# A minibinder on the N-terminal surface of Vps25

The binder covered a surface near the N-terminus of vacuolar protein-sorting-associated protein 25 (Vps25) from Anaeramoeba flamelloides. A stretch rich in proline and hydrophobic residues led into a helix bearing polar and charged side chains. Against it lay a 63-residue minibinder, made of two helices joined by an acidic loop.

Target sequence: MSFIWPRYYNLPPFFTLQPVLQTQKKQLQLWCDLILAYTRSKNIHMIDLTEAEDSELFNNKKIERKLTRQSITVVLGYLIDRGNAKWVDKTKEKIQIVWRKPLEWANLIYNWATDNGFINQICTVYELREGDMTQNEEFFGLDIQVFMQALSKLEQKGKAKVFQSESTNESGVKFFA

Starting binder: QSKAELEKARKQFNKALFKVLQAEDDDDDDDDDEEEADRAMAEFLKAWIRYWWILREFEKKKQ

Computed backbone of the complex, before any changes:
């Protein structure tokens, strides 16, 4: 089933940052909501700006309107300020999108472990993030630092223990009831 | 005349656009919300067409 676009996606002025601050603030809020809904729908945890600027997310070919690269950067800045994105590095060519808070990710991971019989068993971080058993889970492909933040939340609550390794992907995780 | 008229039309367009975006922000499936969104959209389209006409007339005069 394809992503259902909101009605404002088909408003041509939506693709030009509005000069009136009150309107621009609402416009930016809606762009952030759209990006989060779209990336969650497609399970996209990272956006490559060069590819994305001509993609359906930022380029509505039906009405022949697109956000400029400069406007995309402004929207992504707003998303970062909300805690929903982080630049991959200083080049700002790729941005990580995180549509959930660390505690929300923690709950999804813990519920998966409970539902699939992994309480009191040790999994690797790699198996949870990239393994075959989790490939249909929302946290599959989640950024490794965000994933570790989620596990830290579980540790604080006594629901998991992390056994650190030199390679974070080889770190062990044991979930408790 | 025409510059003041253009500025007034631009402000009305921006105000109508804000109301559309505000109405479209809430998807809680309230029937009143959908009617408000439809009305805001209709008013926006009227304001947008009017602004475009005035802008086009203003640009003709600059030639």
């Amino acid at each position: 089933m394809s992503f259902i676009w909101p009605r404002y996606y088909n408003l041509p002025p939506f693709f030009t940052l509005q000069p009136v601050l009150q309107t621009q603030k609402k416009q930016l809020q809606l762009w952030c909501d759209l990006i989060l809904a779209y990336t969650r729908s497609k399970n996209i945890h990272m956006i490559d700006l060069t590819e994305a600027e001509d993609s359906e997310l930022f380029n509505n070919k039906k009405i022949e309107r697109k956000l400029t690269r400069q406007s995309i950067t402004v929207v992504l800045g707003y998303l970062i300020d909300r805690g929903n994105a982080k630049w991959v590095d200083k080049t700002k060519e790729k941005i990580q999108i995180v549509w959930r808070k660390p505690l929300e990710w923690a709950n999804l991971i813990y519920n998966w472990a409970t539902d699939n019989g992994f309480i009191n068993q040790i999994c690797t971080v790699y198996e949870l993030r990239e393994g075959d058993m989790t490939q249909n889970e929302e946290f599959f492909g989640l950024d490794i630092q965000v994933f570790m933040q989620a596990l830290s939340k579980l540790e604080q609550k006594g629901k998991a223990k992390v056994f650190q390794s030199e390679s974070t992907n080889e770190s062990g995780v044991k979930f408790f009831a | 005349q025409s510059k003041a008229e253009l500025e007034k039309a631009r402000k009305q367009f921006n105000k109508a656009l804000f109301k559309v975006l505000q109405a479209e922000d809430d998807d809680d499936d309230d029937d009143d919300d959908e009617e408000e969104a439809d009305r805001a959209m209709a008013e926006f389209l009227k304001a947008w067409i009017r602004y475009w006409w005035i802008l086009r007339e203003f640009e003709k005069k600059k030639q």

All structures and effects on binding described here were computed, and none was tested experimentally. Each candidate was made from the best design so far, the incumbent, and compared with it. Changes were carried forward only when a candidate became the new incumbent.

## The target helix and the binder's periphery

The first candidate carried D25E. The binder's Asp25, at the start of the loop, packed against target Lys26 and Leu30, formed a salt bridge with Lys26 and hydrogen-bonded to Gln29, while lying near the like charge of Asp33. Predicted affinity was essentially unchanged. Glu25 retained only the salt bridge, so relief from repulsion may have balanced the lost contacts.

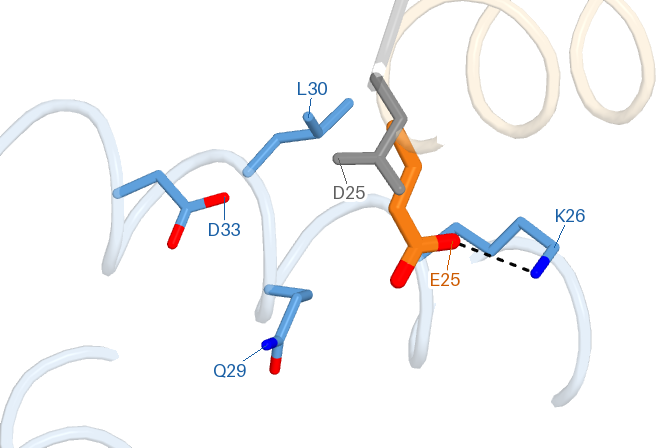
D25E beside target Lys26, Gln29, Leu30 and Asp33, with the old side chain in gray, the new one in orange and target residues in blue. In every panel, a dashed line is a polar contact in that particular model; the text goes by what most predictions agree on, which may be fewer bonds.

L21I and D25L came together, replacing that same aspartate and a first-helix leucine that rested on target Gln27 and Leu30. The pair was predicted to weaken binding, and the candidate could not be placed reliably on the target. Isoleucine branches closer to the backbone than leucine, and Leu25 cannot form a salt bridge; either could have mattered.

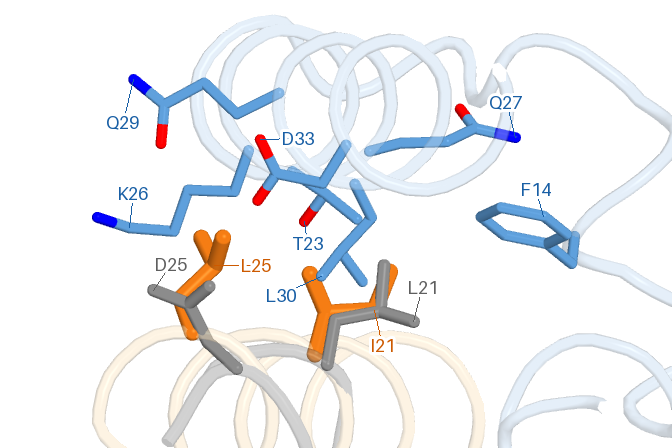
L21I and D25L, with target residues including Lys26, Gln27, Gln29 and Leu30.

D25E was then combined with F13H, at a phenylalanine that lay against target Pro13. The combination was predicted to be neutral. His13 still met the proline, the binder's Trp48 now touched it too, and Glu25 again kept just its salt bridge. A smaller, more polar ring apparently sufficed at position 13.

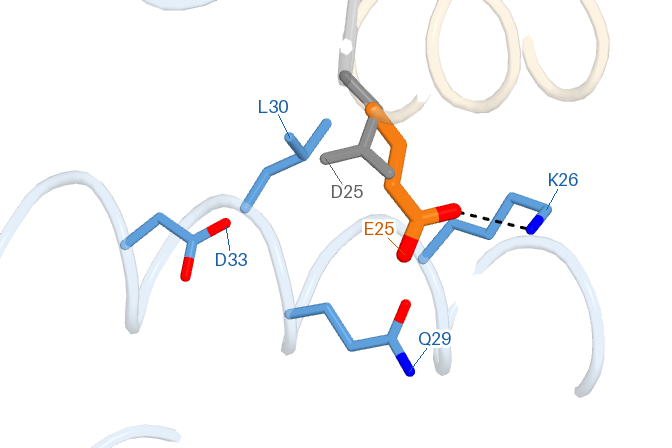
D25E near target Lys26, Gln29, Leu30 and Asp33.

K62N altered a lysine at the end of the second helix that had no lasting contact with the target. Predicted binding stayed about level. Asn62 was just as detached, which probably explained the indifference.

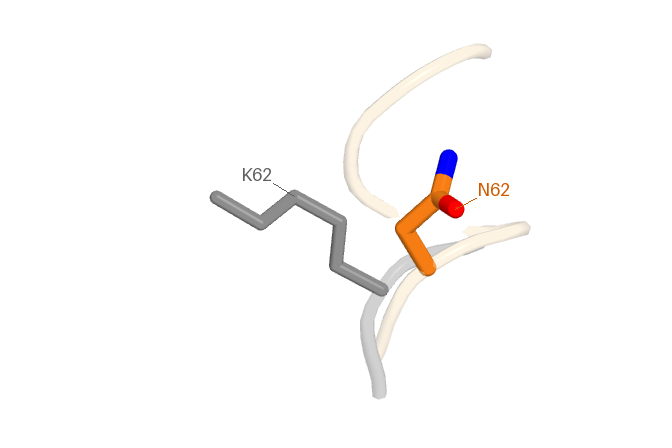
K62N, with no target residue near enough to be drawn.

L21K put a charged side chain in place of the leucine on target Gln27 and Leu30. This candidate was expected to be a weaker binder, and modeling gave it no dependable pose. Burying a charge against Leu30, close to the target's own Lys26, was plausibly costly. Because the change stood alone, it showed that position 21 was sensitive in its own right.

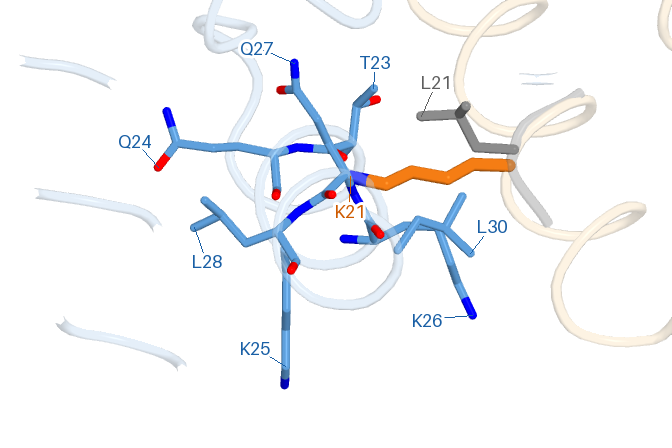
L21K laid onto the earlier design's pose, among target residues including Lys26, Gln27 and Leu30.

## The target's prolines and Val20

W48Y exchanged one aromatic residue for another in the second helix, where Trp48 packed on target Pro12. Predicted affinity was much higher, and the candidate became the incumbent. Tyr48 lay against both Pro12 and Pro13, and the binder's Val20 gained contact with target Leu11. Aromatic faces stack well on proline rings, and the smaller tyrosine may have let the binder settle more snugly. Reaching Pro13 was unlikely to be the whole reason, since tryptophan had done so in the F13H/D25E candidate without a predicted benefit.

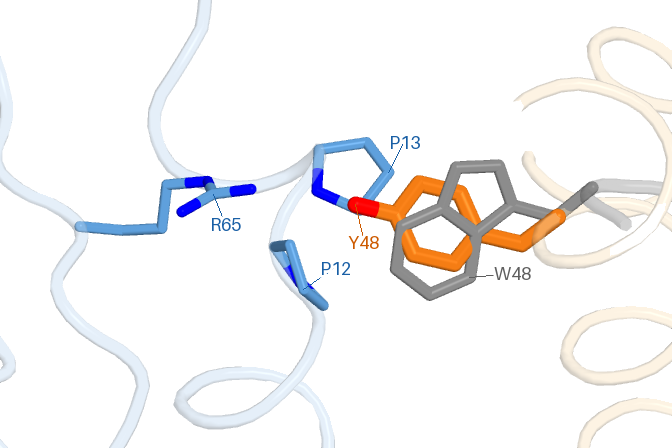
W48Y with target Pro12, Pro13 and Arg65.

F44G removed the side chain that packed against target Leu11 and Pro13. There was no clear predicted gain or loss. Gly44 made no persistent contact and the binder's Asp25 lost its hydrogen bond to Gln29. However, binder Leu45 reached Leu11, Leu21 reached Lys26, and Glu34 formed a salt bridge with target Arg7. These adjustments may have compensated for the missing ring.

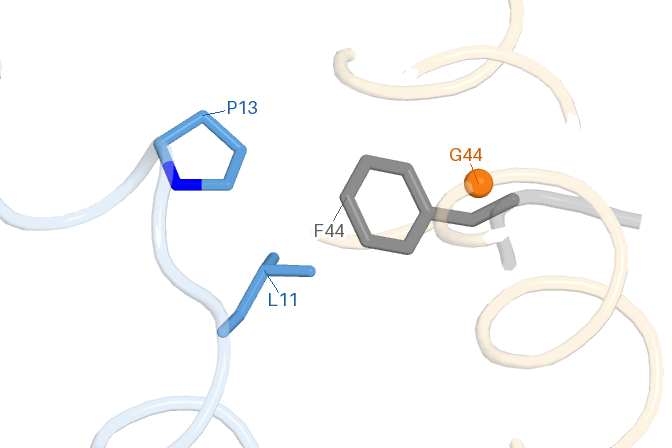
F44G opposite target Leu11 and Pro13.

N14L and V20F enlarged the hydrophobic surface of the first helix. The binder's Asn14 had packed on target Val20, and the binder's own Val20 on target Leu11. Together the changes were predicted to destabilize the complex severely, and no trustworthy pose emerged. Phenylalanine may have crowded the interface, or leucine may have been unsuited to a partly polar site; the two effects could not be separated.

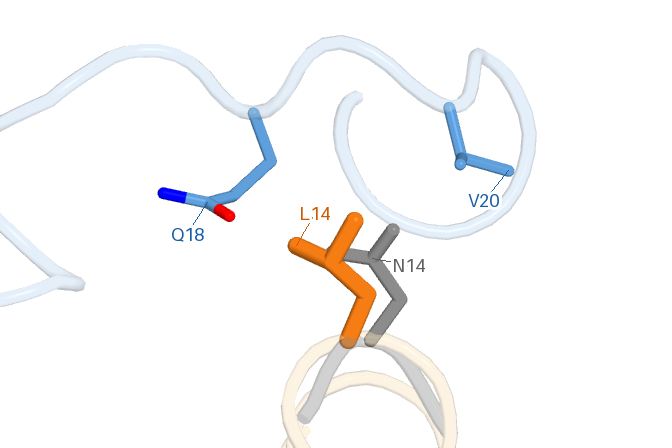
N14L near target Gln18 and Val20.

## Around Arg7, Tyr8 and Leu11

A37F placed a large ring where a second-helix alanine had only grazed target Arg7. Predicted affinity was lower. Phe37 did pack on Arg7, and the binder's Glu24 gained a hydrogen bond to that residue's backbone. But binder Met41 lost its contact with Arg7, and Tyr48 came away from Pro12, suggesting that the added bulk disturbed the seating of the helix.

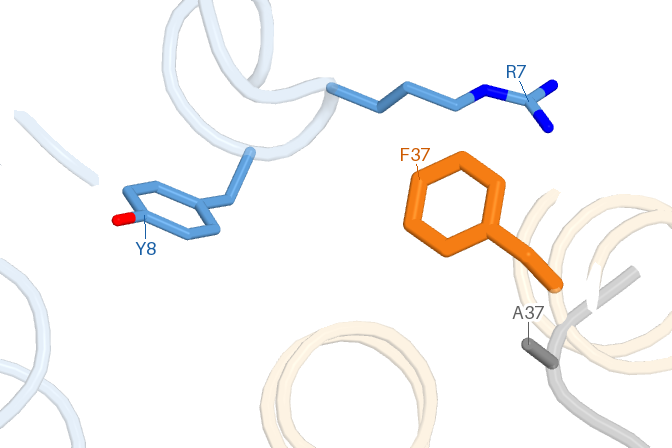
A37F beside target Arg7 and Tyr8.

E24Y and D25Y replaced neighboring acids. Glu24 had packed on target Arg7 and Tyr8 and formed a salt bridge with Arg7, while Asp25 paired with Lys26 and also met Gln29 and Leu30. The result was a predicted loss. Tyr24 packed on Arg7, Tyr8 and Leu30, and Tyr25 on Lys26, Gln29 and Leu30. The rings evidently found surface to cover, but perhaps not enough to repay the polar interactions they removed.

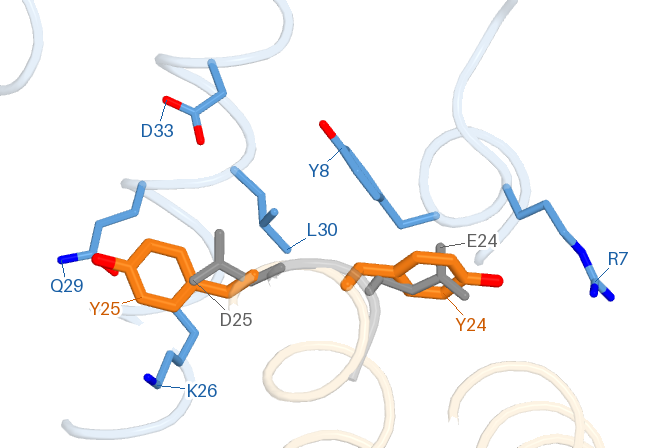
E24Y and D25Y with target Arg7, Tyr8, Lys26, Gln29, Leu30 and Asp33.

E24M changed only the glutamate that bridged to target Arg7 and lay against Tyr8. It was predicted to strengthen binding, and the incumbent now carried both W48Y and E24M. Met24 kept the packing on Arg7 and Tyr8 and extended it to Leu11. Elsewhere, binder Met41 left Arg7 and binder Asp27 came near the like charge of target Asp33. A flexible, nonpolar chain that reached Leu11 seemed to be worth more here than the salt bridge.

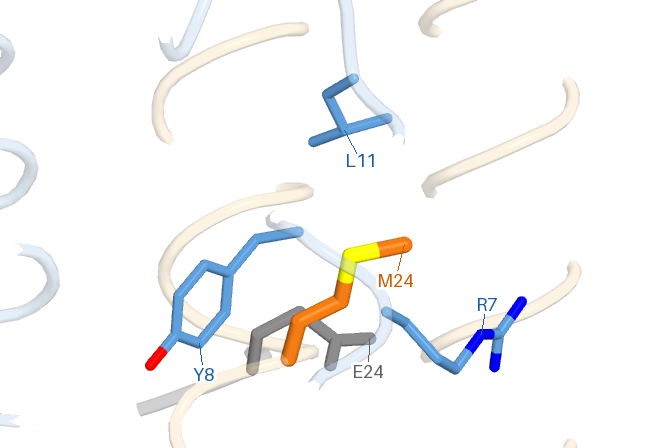
E24M against target Arg7, Tyr8 and Leu11.

## The acidic loop and the middle of the interface

D27A removed the loop charge near target Asp33, and the accompanying Y48W restored tryptophan in place of the tyrosine on Pro12 and Pro13. The candidate was expected to bind more weakly. Ala27 had no stable contact, while Trp48 touched both prolines. Binder Met24 lost Leu11, Leu21 lost Gln27, and Asn14 hydrogen-bonded to target Thr23 through its backbone instead of its side chain. The result fitted the earlier preference for tyrosine, although a contribution from D27A could not be excluded.

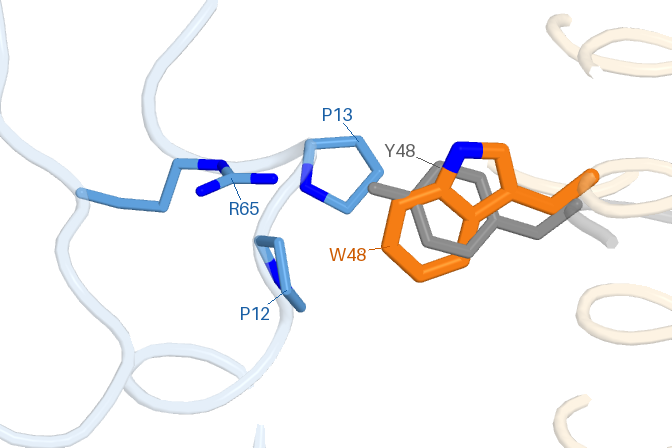
Y48W with target Pro12, Pro13 and Arg65.

F18I was paired with D27L. The binder's Phe18 had lain across target Gln22 and Lys26, and Asp27 near Asp33. Predicted affinity fell sharply. Ile18 packed on Gln22 and Thr23 but not Lys26, Leu27 met target Arg7, and binder Leu21 lost Gln27. A broad ring may cover those long target side chains better than isoleucine, though the leucine might also have pulled the loop out of place.

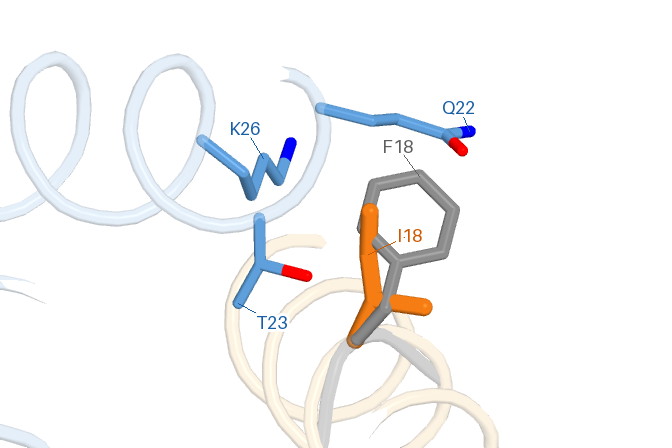
F18I beside target Gln22, Thr23 and Lys26.

D27S tested the aspartate near target Asp33 on its own. The modeled complex was about as stable as the incumbent's. Ser27 merely brushed target Gln29, and the like-charge pairing was gone, which suggested that this repulsion had cost little.

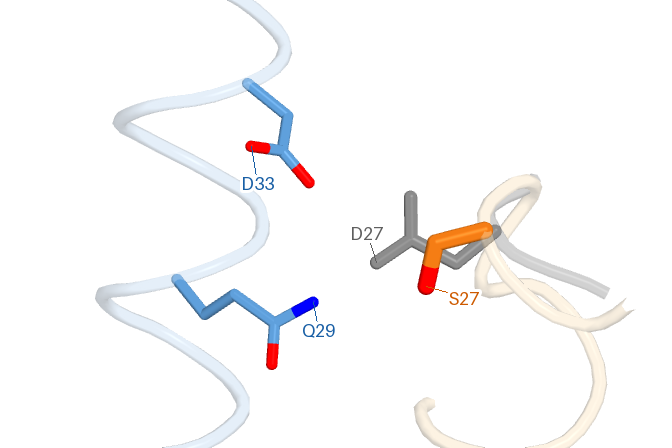
D27S near target Gln29 and Asp33.

M24A shortened the methionine on target Arg7, Tyr8 and Leu11, while D38Y replaced an aspartate that formed a salt bridge with Arg7. These changes were predicted to destabilize the complex. Ala24 reached only Tyr8, and Tyr38 packed on Arg7 and hydrogen-bonded to it. Binder Phe18 also lost Lys26, and Asp25 lost Leu30. Reduced packing at position 24 and the missing charge at position 38 were both plausible causes.

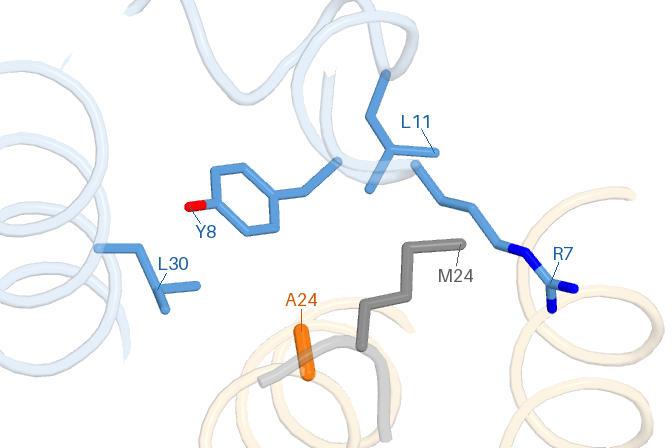
M24A with target Arg7, Tyr8, Leu11 and Leu30.

R10K and L21Q altered an arginine that scarcely reached target Val20 and the leucine on Gln27 and Leu30. A much weaker binder was predicted, with no reliably defined pose. R10K was the more conservative change, and every earlier replacement of Leu21 had accompanied a predicted loss, so the polar glutamine was the likelier cause, though it was not isolated.

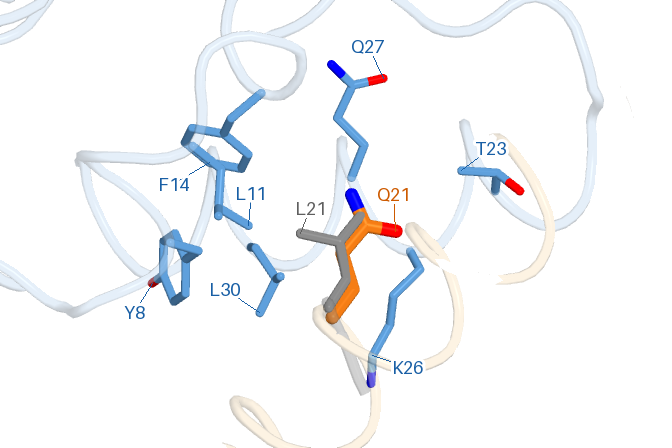
L21Q laid onto the earlier design's pose, near target residues including Lys26, Gln27 and Leu30.

## The edge at Pro19 and Val20

R10F and W52R replaced the arginine at the fringe of target Val20 and a tryptophan with no sustained target contact. The pair was predicted to stabilize the complex, and both changes passed into the new incumbent. Phe10 packed on target Pro19 and Val20, while Arg52 lay near the like charge of target Arg65. Covering a hydrophobic edge with a ring was the more obvious explanation, but neither change was tested alone.

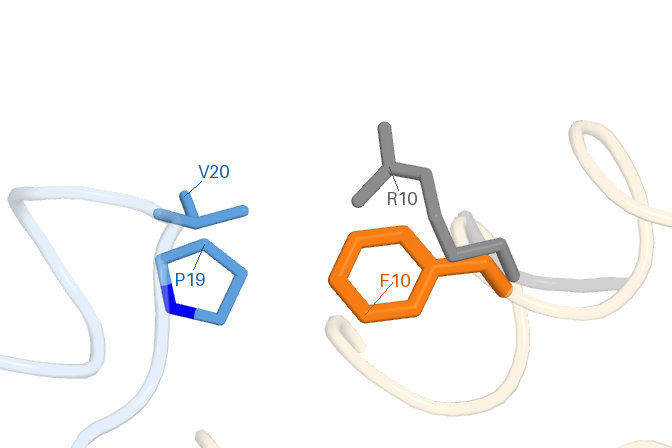
R10F beside target Pro19 and Val20.

N14D put a charge on the asparagine that packed against target Val20 and hydrogen-bonded to Thr23. It left predicted affinity about where it was. Asp14 preserved both interactions, probably because it has nearly the same shape and can also accept a hydrogen bond.

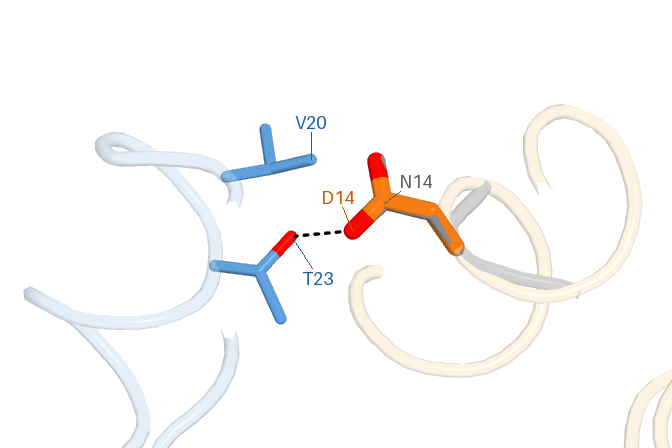
N14D with target Val20 and Thr23.

F10V shrank the ring on target Pro19 and Val20, and M24E returned glutamate to the site on Arg7, Tyr8 and Leu11. Binding was predicted to weaken. Val10 made no lasting contact, and Glu24 regained the Arg7 salt bridge but did not reach Leu11. Hydrogen bonds from binder Asn14 to Thr23 and Asp25 to Gln29 also disappeared. The outcome was consistent with a need for nonpolar reach at these positions, without showing the share of each.

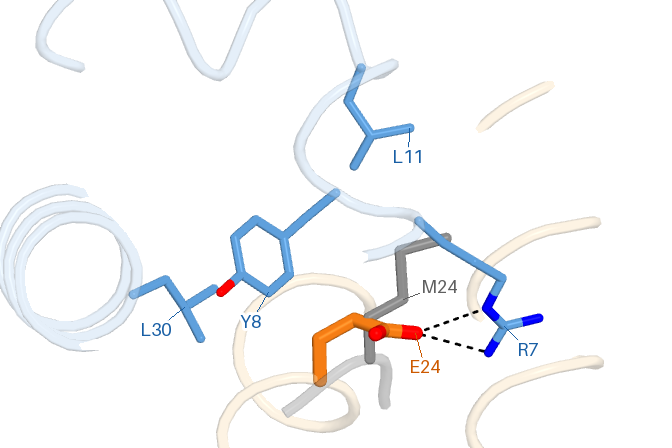
M24E near target Arg7, Tyr8, Leu11 and Leu30.

## The interface as a whole

The best design carried R10F, E24M, W48Y and W52R. Its interface was modeled with confidence, and its predicted affinity was far higher than that of the starting binder.

Final binder: QSKAELEKAFKQFNKALFKVLQAMDDDDDDDDDEEEADRAMAEFLKAYIRYRWILREFEKKKQ

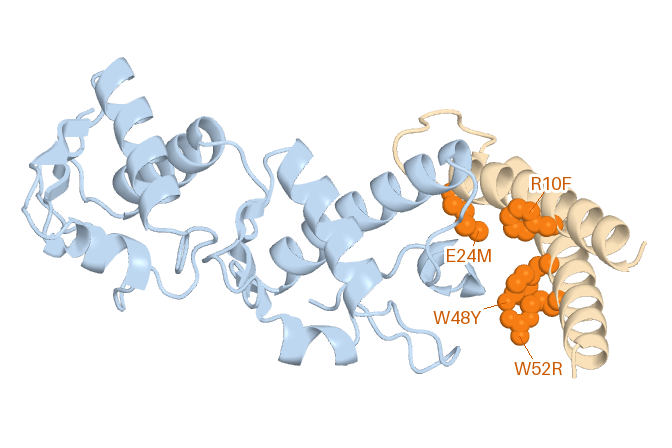
The final complex, with the target in pale blue, the binder in pale orange and the side chains that differ from the start as orange spheres.

The predictions favored well-fitted nonpolar side chains across this surface. The clearest preferences were for tyrosine at binder position 48, on target Pro12 and Pro13; methionine at 24, spanning Arg7, Tyr8 and Leu11; and leucine at 21, against Lys26, Gln27 and Leu30. Evidence from paired changes also favored phenylalanine at 10, over Pro19 and Val20, and at 18, over Gln22 and Lys26. Binder Leu17 and Met41 added packing but were never varied.

Among polar contacts, the predictions supported an acid at 25 for target Lys26, asparagine or aspartate at 14 for Thr23 and, less certainly, aspartate at 38 for Arg7. They tolerated histidine at 13, serine at 27, glycine at 44 and asparagine at 62. They argued against charged or polar replacements for Leu21, a bulky ring at 37, paired tyrosines at 24 and 25, and enlarging the hydrophobic surface at 14 and 20 together. Added bulk was favored only where the neighboring packing could largely stay in place.